User: What surface does this 67-residue minibinder cover on its target, an AMP-binding protein from Actinobacillus delphinicola, or possibly one domain of it?

Target: MQHNKKFPLWQSEHFQQNEGLLEGVVPEDLVYLKDHFAEFPLVPGVVELQWAVDFIPRLIGCESVEIEKIQKLKYQKFLRPNDRFILKLKWLPEKQQVLFELKTVDENCASGTIKVNVLC

Starting binder: QEEEEEEEEELDIPIAEYSDEELDEMERNARKKLKKLLKENASEKKLMKYINLALLMKFIKEIKKNQ

Predicted structure:
């Protein structure tokens, strides 16, 4: 059985009208927690960015999306094992940008703007 | 002197502007800094800054490879 946990435990996934709303929980066995901080297991913000990027094709409805640049990328607070969080995505077709924001109930964890080229 | 505060930064990352060699060098430099900071018992915030930087360089390389 593969235990390569690169992803959160997604609880719900909703995509409507250029928006995505995803609820997840950080598993205790997330692979990134073991490699960098054996004594204080924190999720690196780049991992949260990776999760947002993975949903871009579903958000836009296009399998051929290239990332041109990432702008205003911020890492604010760290996720910990068993944290519940919400990832919000917004597609702005007029700007060819995807906005993402990941937060817990009380804290903003990561955010940024992803400029894309849609090839569909 | 030890009041060196790291403000939360906004990063702008043009995917195509960096060669794989530049990204490899930036990752190596970030990992070298991380190793030094671990020996100095640096704060979690400072350690995570360089962990994120190293992972970001690798992430950019993976995006470029797949596009």
């Amino acid at each position: 059985m593969q235990h390569n946990k690169k992803f959160p435990l997604w609880q719900s996934e909703h995509f409507q009208q250029n928006e995505g709303l995803l609820e997840g929980v950080v598993p205790e066995d997330l692979v990134y927690l073991k490699d960098h901080f054996a004594e204080f297991p924190l999720v690196p913000g780049v991992v949260e960015l990776q999760w947002a990027v993975d949903f871009i094709p579903r958000l836009i409805g296009c399998e051929s999306v290239e990332i041109e640049k990432i702008q205003k990328l911020k890492y604010q607070k760290f996720l910990r094992p068993n944290d519940r969080f919400i990832l919000k995505l917004k597609w702005l077709p007029e700007k060819q940008q995807v906005l993402f924001e990941l937060k817990t109930v009380d804290e903003n964890c990561a955010s940024g703007t992803i400029k894309v080229n849609v090839l569909c | 002197q030890e009041e060196e505060e790291e403000e939360e930064e906004e990063l702008d990352i043009p995917i195509a502007e960096y060669s794989d060699e530049e990204l490899d060098e930036m990752e190596r430099n970030a990992r070298k800094k991380l190793k030094k900071l671990l020996k100095e018992n640096a704060s979690e915030k400072k350690l995570m800054k360089y962990i994120n930087l190293a992972l970001l360089m690798k992430f950019i390389k993976e995006i470029k490879k797949n596009q």

Expert: It covers an exposed strand edge and a largely hydrophobic patch beside it. The binder's strand pairs with the target backbone at Ile70, Lys72 and Leu73, while its second helix lies across target Phe37, Pro44, Val46 and Ile67. Every structure and binding outcome here is computed, and none is measured. Each trial mutates the incumbent, the best design so far, and is compared with it.

User: If L11D/L56Q goes into the binder, is the complex more or less stable?

Expert: About equally stable, by prediction, so the starting design stays. Binder Asp11 loses leucine's packing against target Leu73 but keeps the backbone hydrogen bonds, and binder Gln56 only grazes target Val46. Strand pairing uses the backbone, which may explain the tolerance at position 11.

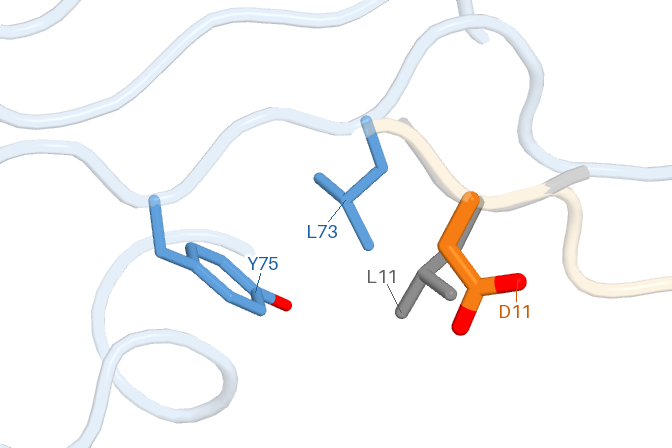
L11D beside target Leu73 and Tyr75, with the old side chain gray, the new one orange and target residues blue. Only one of the repeated predictions is pictured each time, with dashes for its possible hydrogen bonds; the text follows the consensus of the predictions, so the two can differ.

User: Is the E8M/E9A/D12I variant predicted to bind more strongly?

Expert: No, it appears to bind more weakly. Binder positions 8 and 9 have little target contact either way. Position 12 trades a hydrogen bond to the backbone of target Lys72 for packing against Gln71, and binder Leu11 loses its backbone bond to target Leu73. Looser strand pairing is a plausible cause.

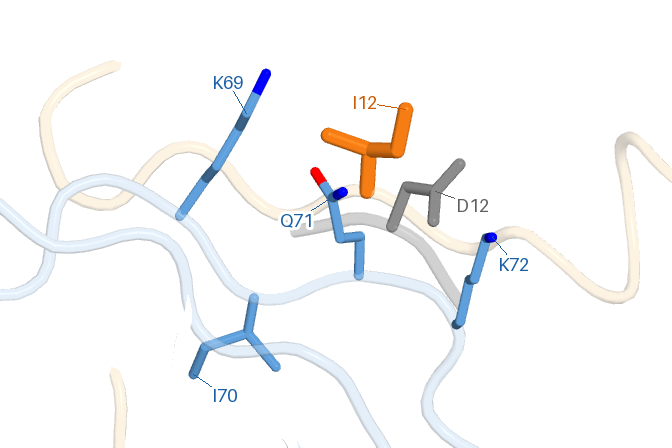
D12I beside target Lys69, Ile70, Gln71 and Lys72.

User: Does E8P/I51K make the binder less effective?

Expert: No, it is predicted to be more effective, and becomes the incumbent. On the second helix, Ile51 rests against target His36, Phe37 and Pro44. Lysine keeps the latter two contacts and adds a salt bridge to target Asp35, while binder Pro8 only brushes the target. A long hydrocarbon stem with a positive tip seems suited to a nonpolar patch bordered by an acid, though this trial does not separate the mutations.

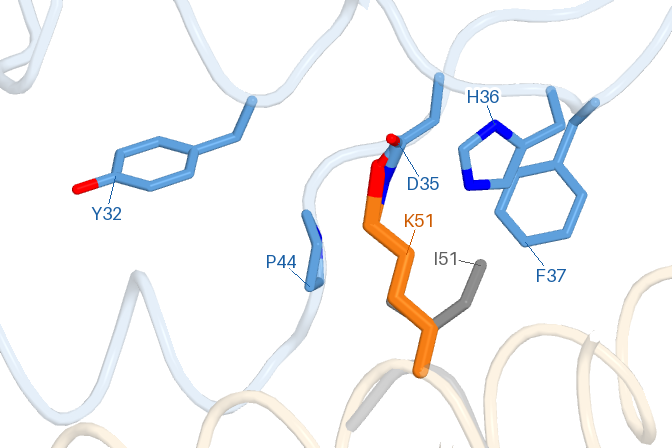
I51K among target Tyr32, Asp35, His36, Phe37 and Pro44.

User: Would D12F/L55I/Q67V strengthen the binder's grip?

Expert: No, the predicted grip is far weaker. The variant cannot be placed reliably, so its contacts are unknown. In the incumbent, Asp12 and Gln67 hydrogen-bond to the target backbone, and Leu55 covers target Pro44 and Val46. Removing both polar side chains while putting a beta-branched residue in the helix may be too much together.

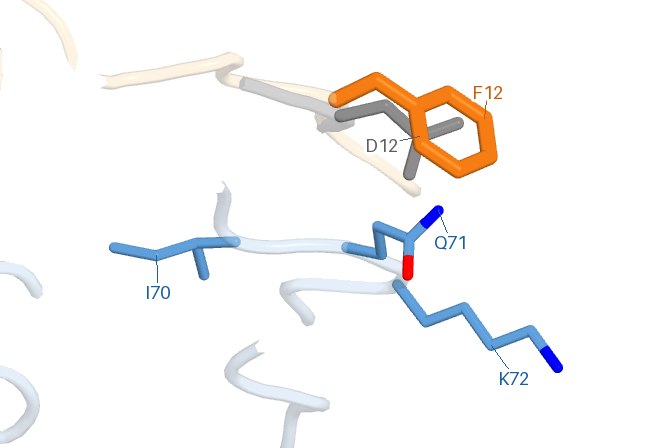
D12F beside target Ile70, Gln71 and Lys72.

User: Good or bad for binding: E9D/L38I/L56N?

Expert: Very bad, the prediction says. Binder Asp9 and Ile38 only skim the target. Binder position 56 gives up packing against target Val46 and Leu73 for a hydrogen bond to Tyr75. Lost hydrophobic contact may contribute, but glutamine is tolerated there in the first trial, so polarity alone does not explain the drop.

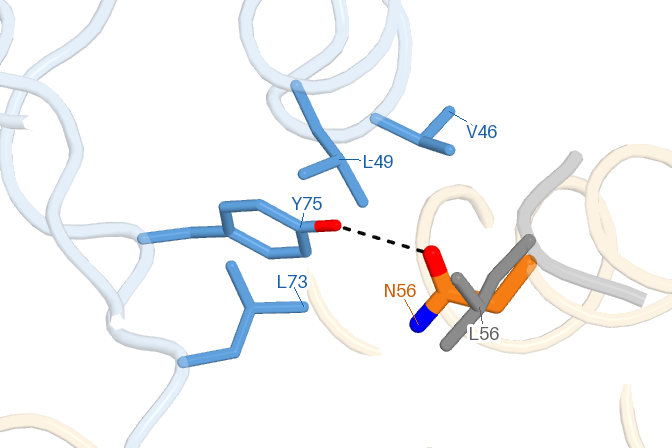
L56N among target Val46, Leu49, Leu73 and Tyr75.

User: After L47V/I63L/Q67F, does the binder attach better than before?

Expert: No, it is expected to attach less well. Binder position 47 shifts from target Phe37 to Phe40, and position 63 still meets target Ile67. At the binder's end, Phe67 lies against target Glu66 and Ile67 but lacks glutamine's hydrogen bond to the backbone there. The added packing may not repay that loss.

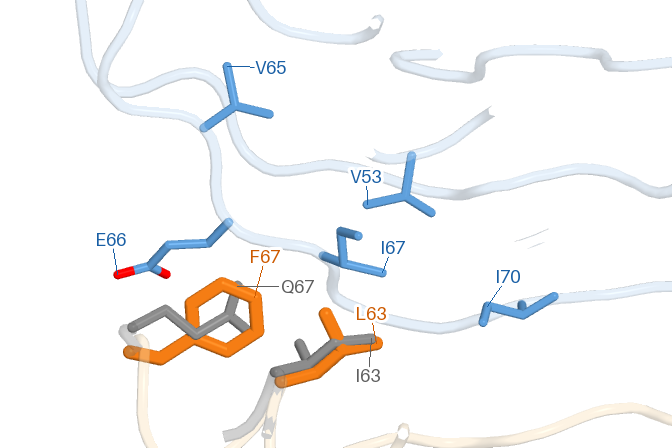
Q67F and I63L near target Val53, Glu66, Ile67 and Ile70.

User: With L11Y/L55D, is the complex more or less stable?

Expert: Less stable, as modelled. Binder Tyr11 keeps the strand pairing and extends its packing from target Leu73 to Tyr75. Binder Asp55, however, loses leucine's contact with target Pro44, as do binder Met48 and Lys51. A carboxylate on this nonpolar patch probably unsettles the helix's fit.

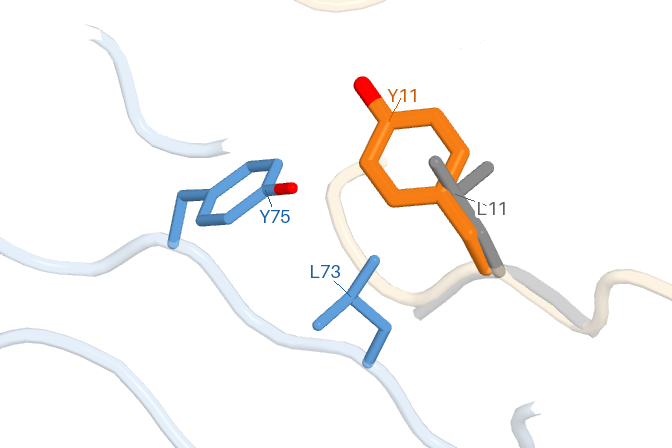
L11Y beside target Leu73 and Tyr75.

User: Is L11I/M48E predicted to bind more strongly?

Expert: No, it appears to bind far more weakly. Binder Ile11 stays paired, with its side chain moving from target Leu73 to Tyr75. Binder Met48 spans target Leu42, Pro44 and Phe78, whereas glutamate keeps only Phe78. Helix contacts with target Phe37 and Val53 also go. Placing a charge in a hydrophobic recess is the likelier cost.

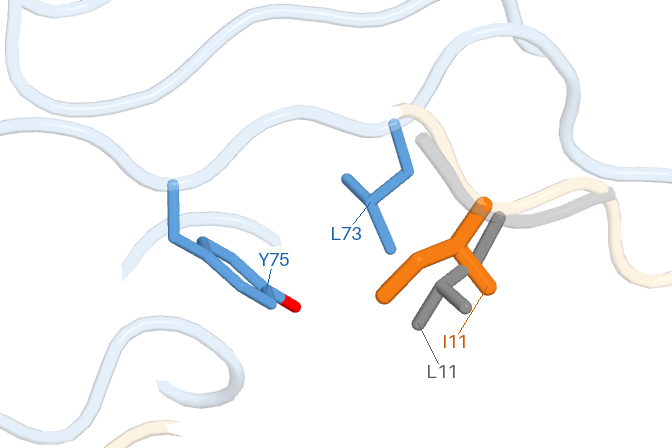
L11I beside target Leu73 and Tyr75.

User: Does E9F/L47F/F59M render the binder less effective?

Expert: Yes, less effective in the prediction. Binder Phe9 stays peripheral, Phe47 still meets target Phe37, and binder Met59 touches target Leu49, Gln50 and Val53 just as phenylalanine does. The contacts offer no clear explanation.

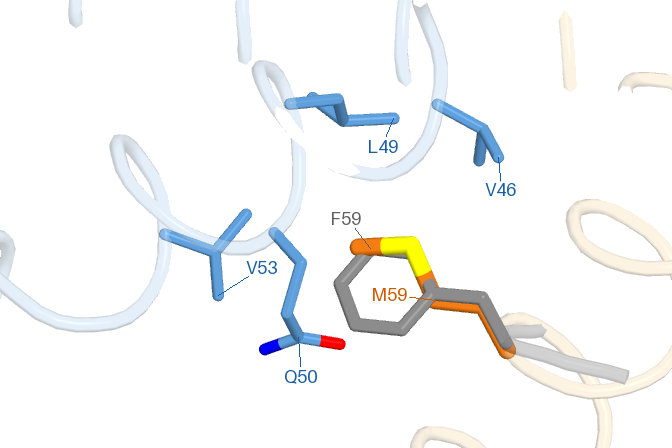
F59M among target Val46, Leu49, Gln50 and Val53.

User: Does the binder attach better after P8E/D12T/A16K?

Expert: No, it is predicted to attach about as before, and the incumbent stays. Binder Thr12 exchanges the hydrogen bond to target Lys72 for packing against Gln71, so that bond seems dispensable. Binder Glu8 and Lys16 make little or no contact. Undoing Pro8 without evident cost hints that Lys51 carries the earlier gain.

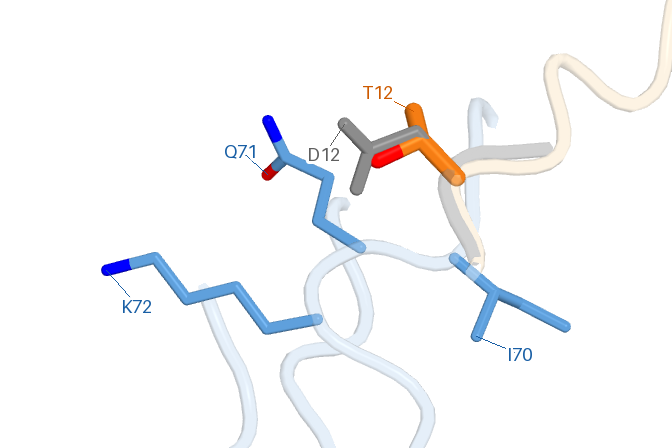
D12T beside target Ile70, Gln71 and Lys72.

User: Is I13M/M48L good or bad for binding?

Expert: Bad, by a large predicted margin. Binder Met13 keeps its backbone bond to target Ile70 but loses isoleucine's side-chain packing there. Binder Leu48 reaches target Phe78 but no longer Leu42 or Pro44. Both replacements are hydrophobic, so shape and reach seem to matter at one or both sites.

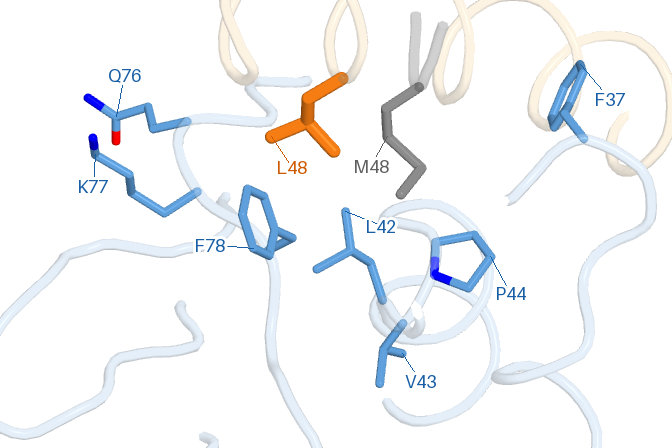
M48L among target Phe37, Leu42, Pro44 and Phe78.

User: Would P8Q/L55K/F59S tighten the grip?

Expert: No, the computed grip weakens greatly, and no dependable bound arrangement emerges. In the incumbent, Leu55 covers target Pro44 and Val46, and binder Phe59 covers target Leu49, Gln50 and Val53. A charged residue and a small polar one presumably strip away much of the helix's hydrophobic face.

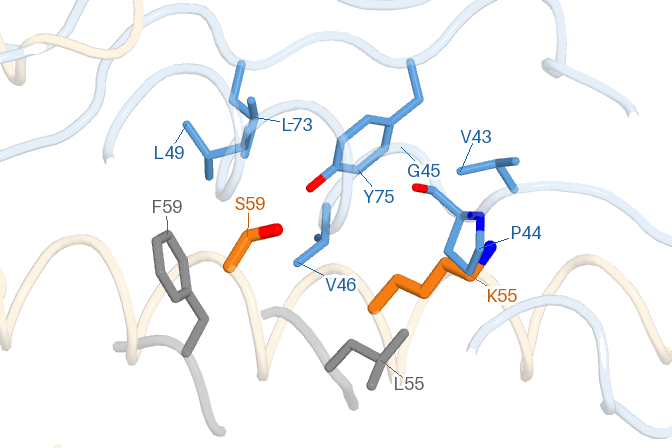
F59S and L55K laid onto the incumbent's pose, near target Pro44, Val46, Leu49 and Leu73.

User: If N52D/L55Y goes in, is the complex more or less stable?

Expert: Less stable, according to the prediction. Like asparagine, binder Asp52 hydrogen-bonds to the backbone of target Gly45 and Val46. Binder Tyr55 keeps leucine's partners and adds target Tyr32. The contacts do not account for the decline, though burying a charge or fitting a larger ring could be costly.

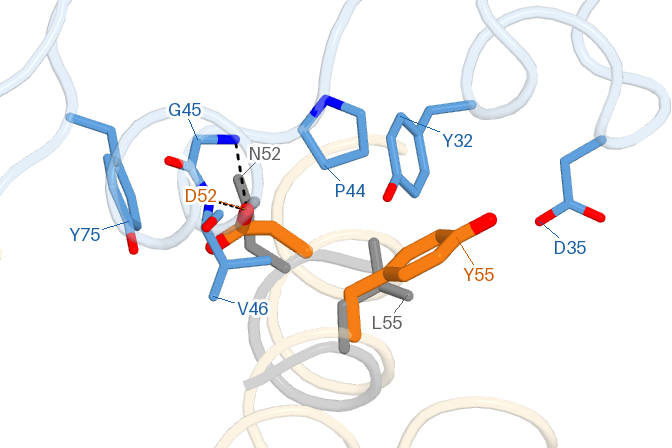
N52D and L55Y near target Tyr32, Pro44, Gly45, Val46 and Tyr75.

User: Is the K51L/I63V/Q67L variant predicted to bind more strongly?

Expert: No, it appears much weaker. Binder Leu51 retains target Pro44 but loses Phe37 and the Asp35 salt bridge. Binder Val63 still touches target Ile67, while binder Leu67 loses the hydrogen bond to that residue's backbone. Removing polar anchors at both ends of the helix's footprint may explain the drop.

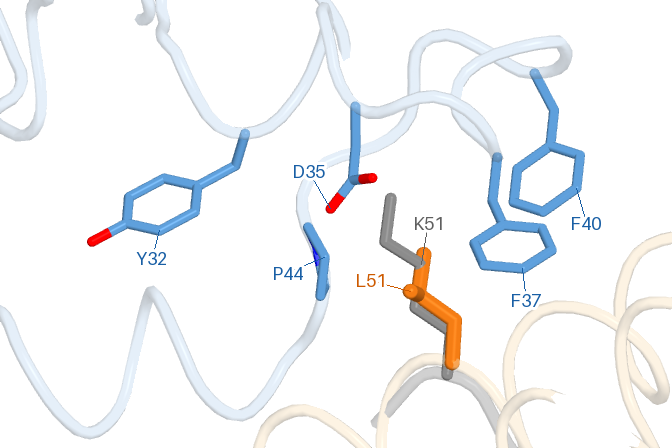
K51L among target Asp35, Phe37, Phe40 and Pro44.

User: Does P8G/L55R leave the binder less effective?

Expert: Yes, it is modelled as less effective. Binder Gly8 hardly meets the target. Binder Arg55 keeps target Pro44 and Val46 and gains a salt bridge to Asp35. Elsewhere, binder Glu10 loses its salt bridge to target Lys74, and binder Met48 leaves target Leu42. The new charge pair, even with added contacts just past the strand, apparently fails to compensate.

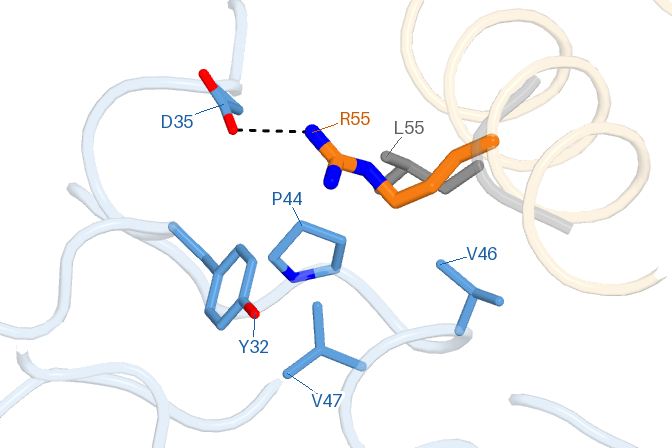
L55R near target Tyr32, Asp35, Pro44 and Val46.

User: After L11Y/P14D/F59W, does the binder attach better?

Expert: Yes, it is predicted to attach better, and becomes the incumbent. Binder Trp59 keeps target Leu49 and Gln50, gives up Val53, and reaches Val46, Ile67 and Ile70. It also hydrogen-bonds to target Gln50, plausibly through the ring NH that phenylalanine lacks. On the strand, binder Tyr11 adds packing against target Tyr75, and binder Asp14 settles against target Lys69, which proline only grazes. Binder Glu9 gains a backbone bond to target Tyr75, although the salt bridge to target Lys74 goes. Broader packing and longer pairing could both help, and no single mutation can take the credit.

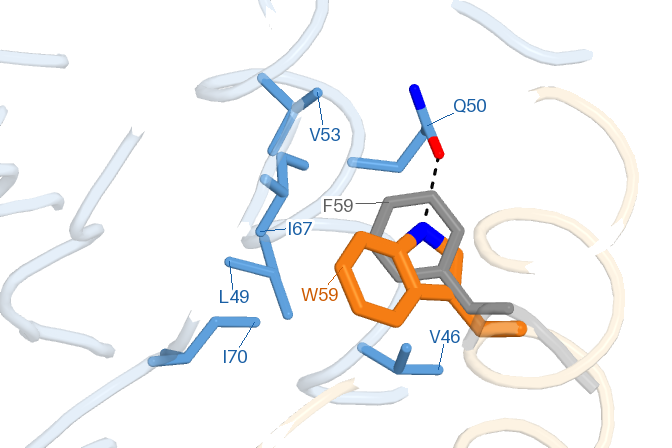
F59W among target Val46, Leu49, Gln50, Val53, Ile67 and Ile70.

User: Good or bad for binding: E10Y/I13T/L55Y?

Expert: Bad, as computed. Binder Tyr10 adds contact with target Leu73, binder Thr13 still meets target Ile70, and binder Tyr55 gains target Tyr32 and a hydrogen bond to Asp35. But binder Glu9 loses its backbone bond to target Tyr75, and binder Met48 leaves target Pro44. The larger rings may gain their contacts at their neighbors' expense.

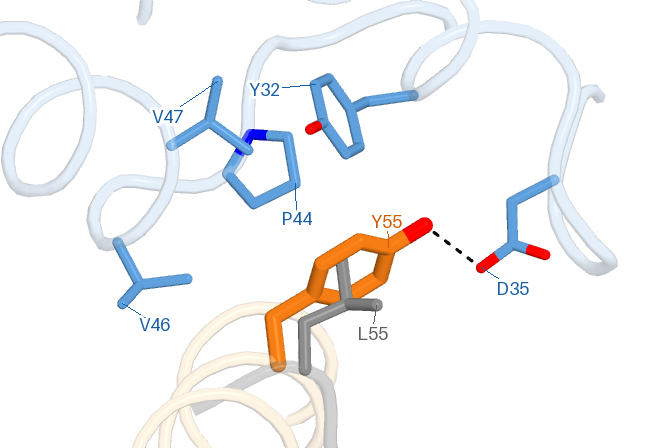
L55Y near target Tyr32, Asp35, Pro44 and Val46.

User: Which design comes out best overall?

Expert: The one carrying E8P/L11Y/P14D/I51K/F59W. It is predicted to bind far better than the start, with a confidently modelled interface.

Its sequence: QEEEEEEPEEYDIDIAEYSDEELDEMERNARKKLKKLLKENASEKKLMKYKNLALLMKWIKEIKKNQ

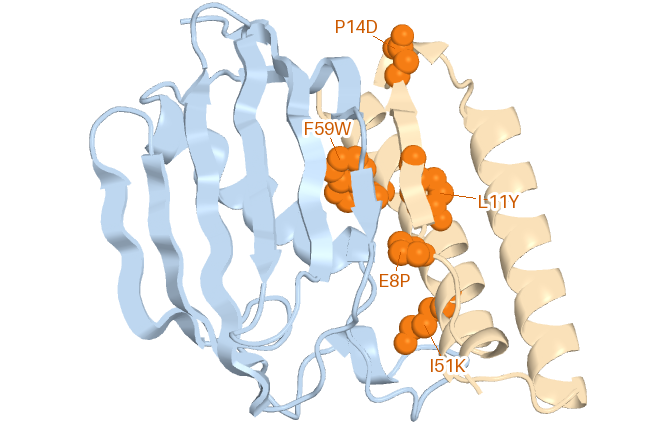
The whole final complex, with the target pale blue, the binder pale orange and side chains that differ from the start as orange spheres.

User: What does this target want from a binder?

Expert: The predictions favor a paired strand beside a closely fitted helix. On the binder's strand, they favor an aromatic at 11 over target Leu73 and Tyr75, and isoleucine at 13 against target Ile70.

On the binder's helix, they favor long, flexible Met48 reaching target Leu42, Pro44 and Phe78, leucine at 55 over target Pro44 and Val46, and tryptophan at 59 for broad packing and a bond to target Gln50. Polar anchors accompany that face: binder Lys51 pairs with target Asp35, while binder Asn52 and Gln67 hydrogen-bond to the target backbone.

The predictions disfavor acids on the hydrophobic patch, smaller side chains at 59, and every replacement tried at 48 or 55, even conservative ones. Because the mutations come in groups, each of these preferences remains an inference.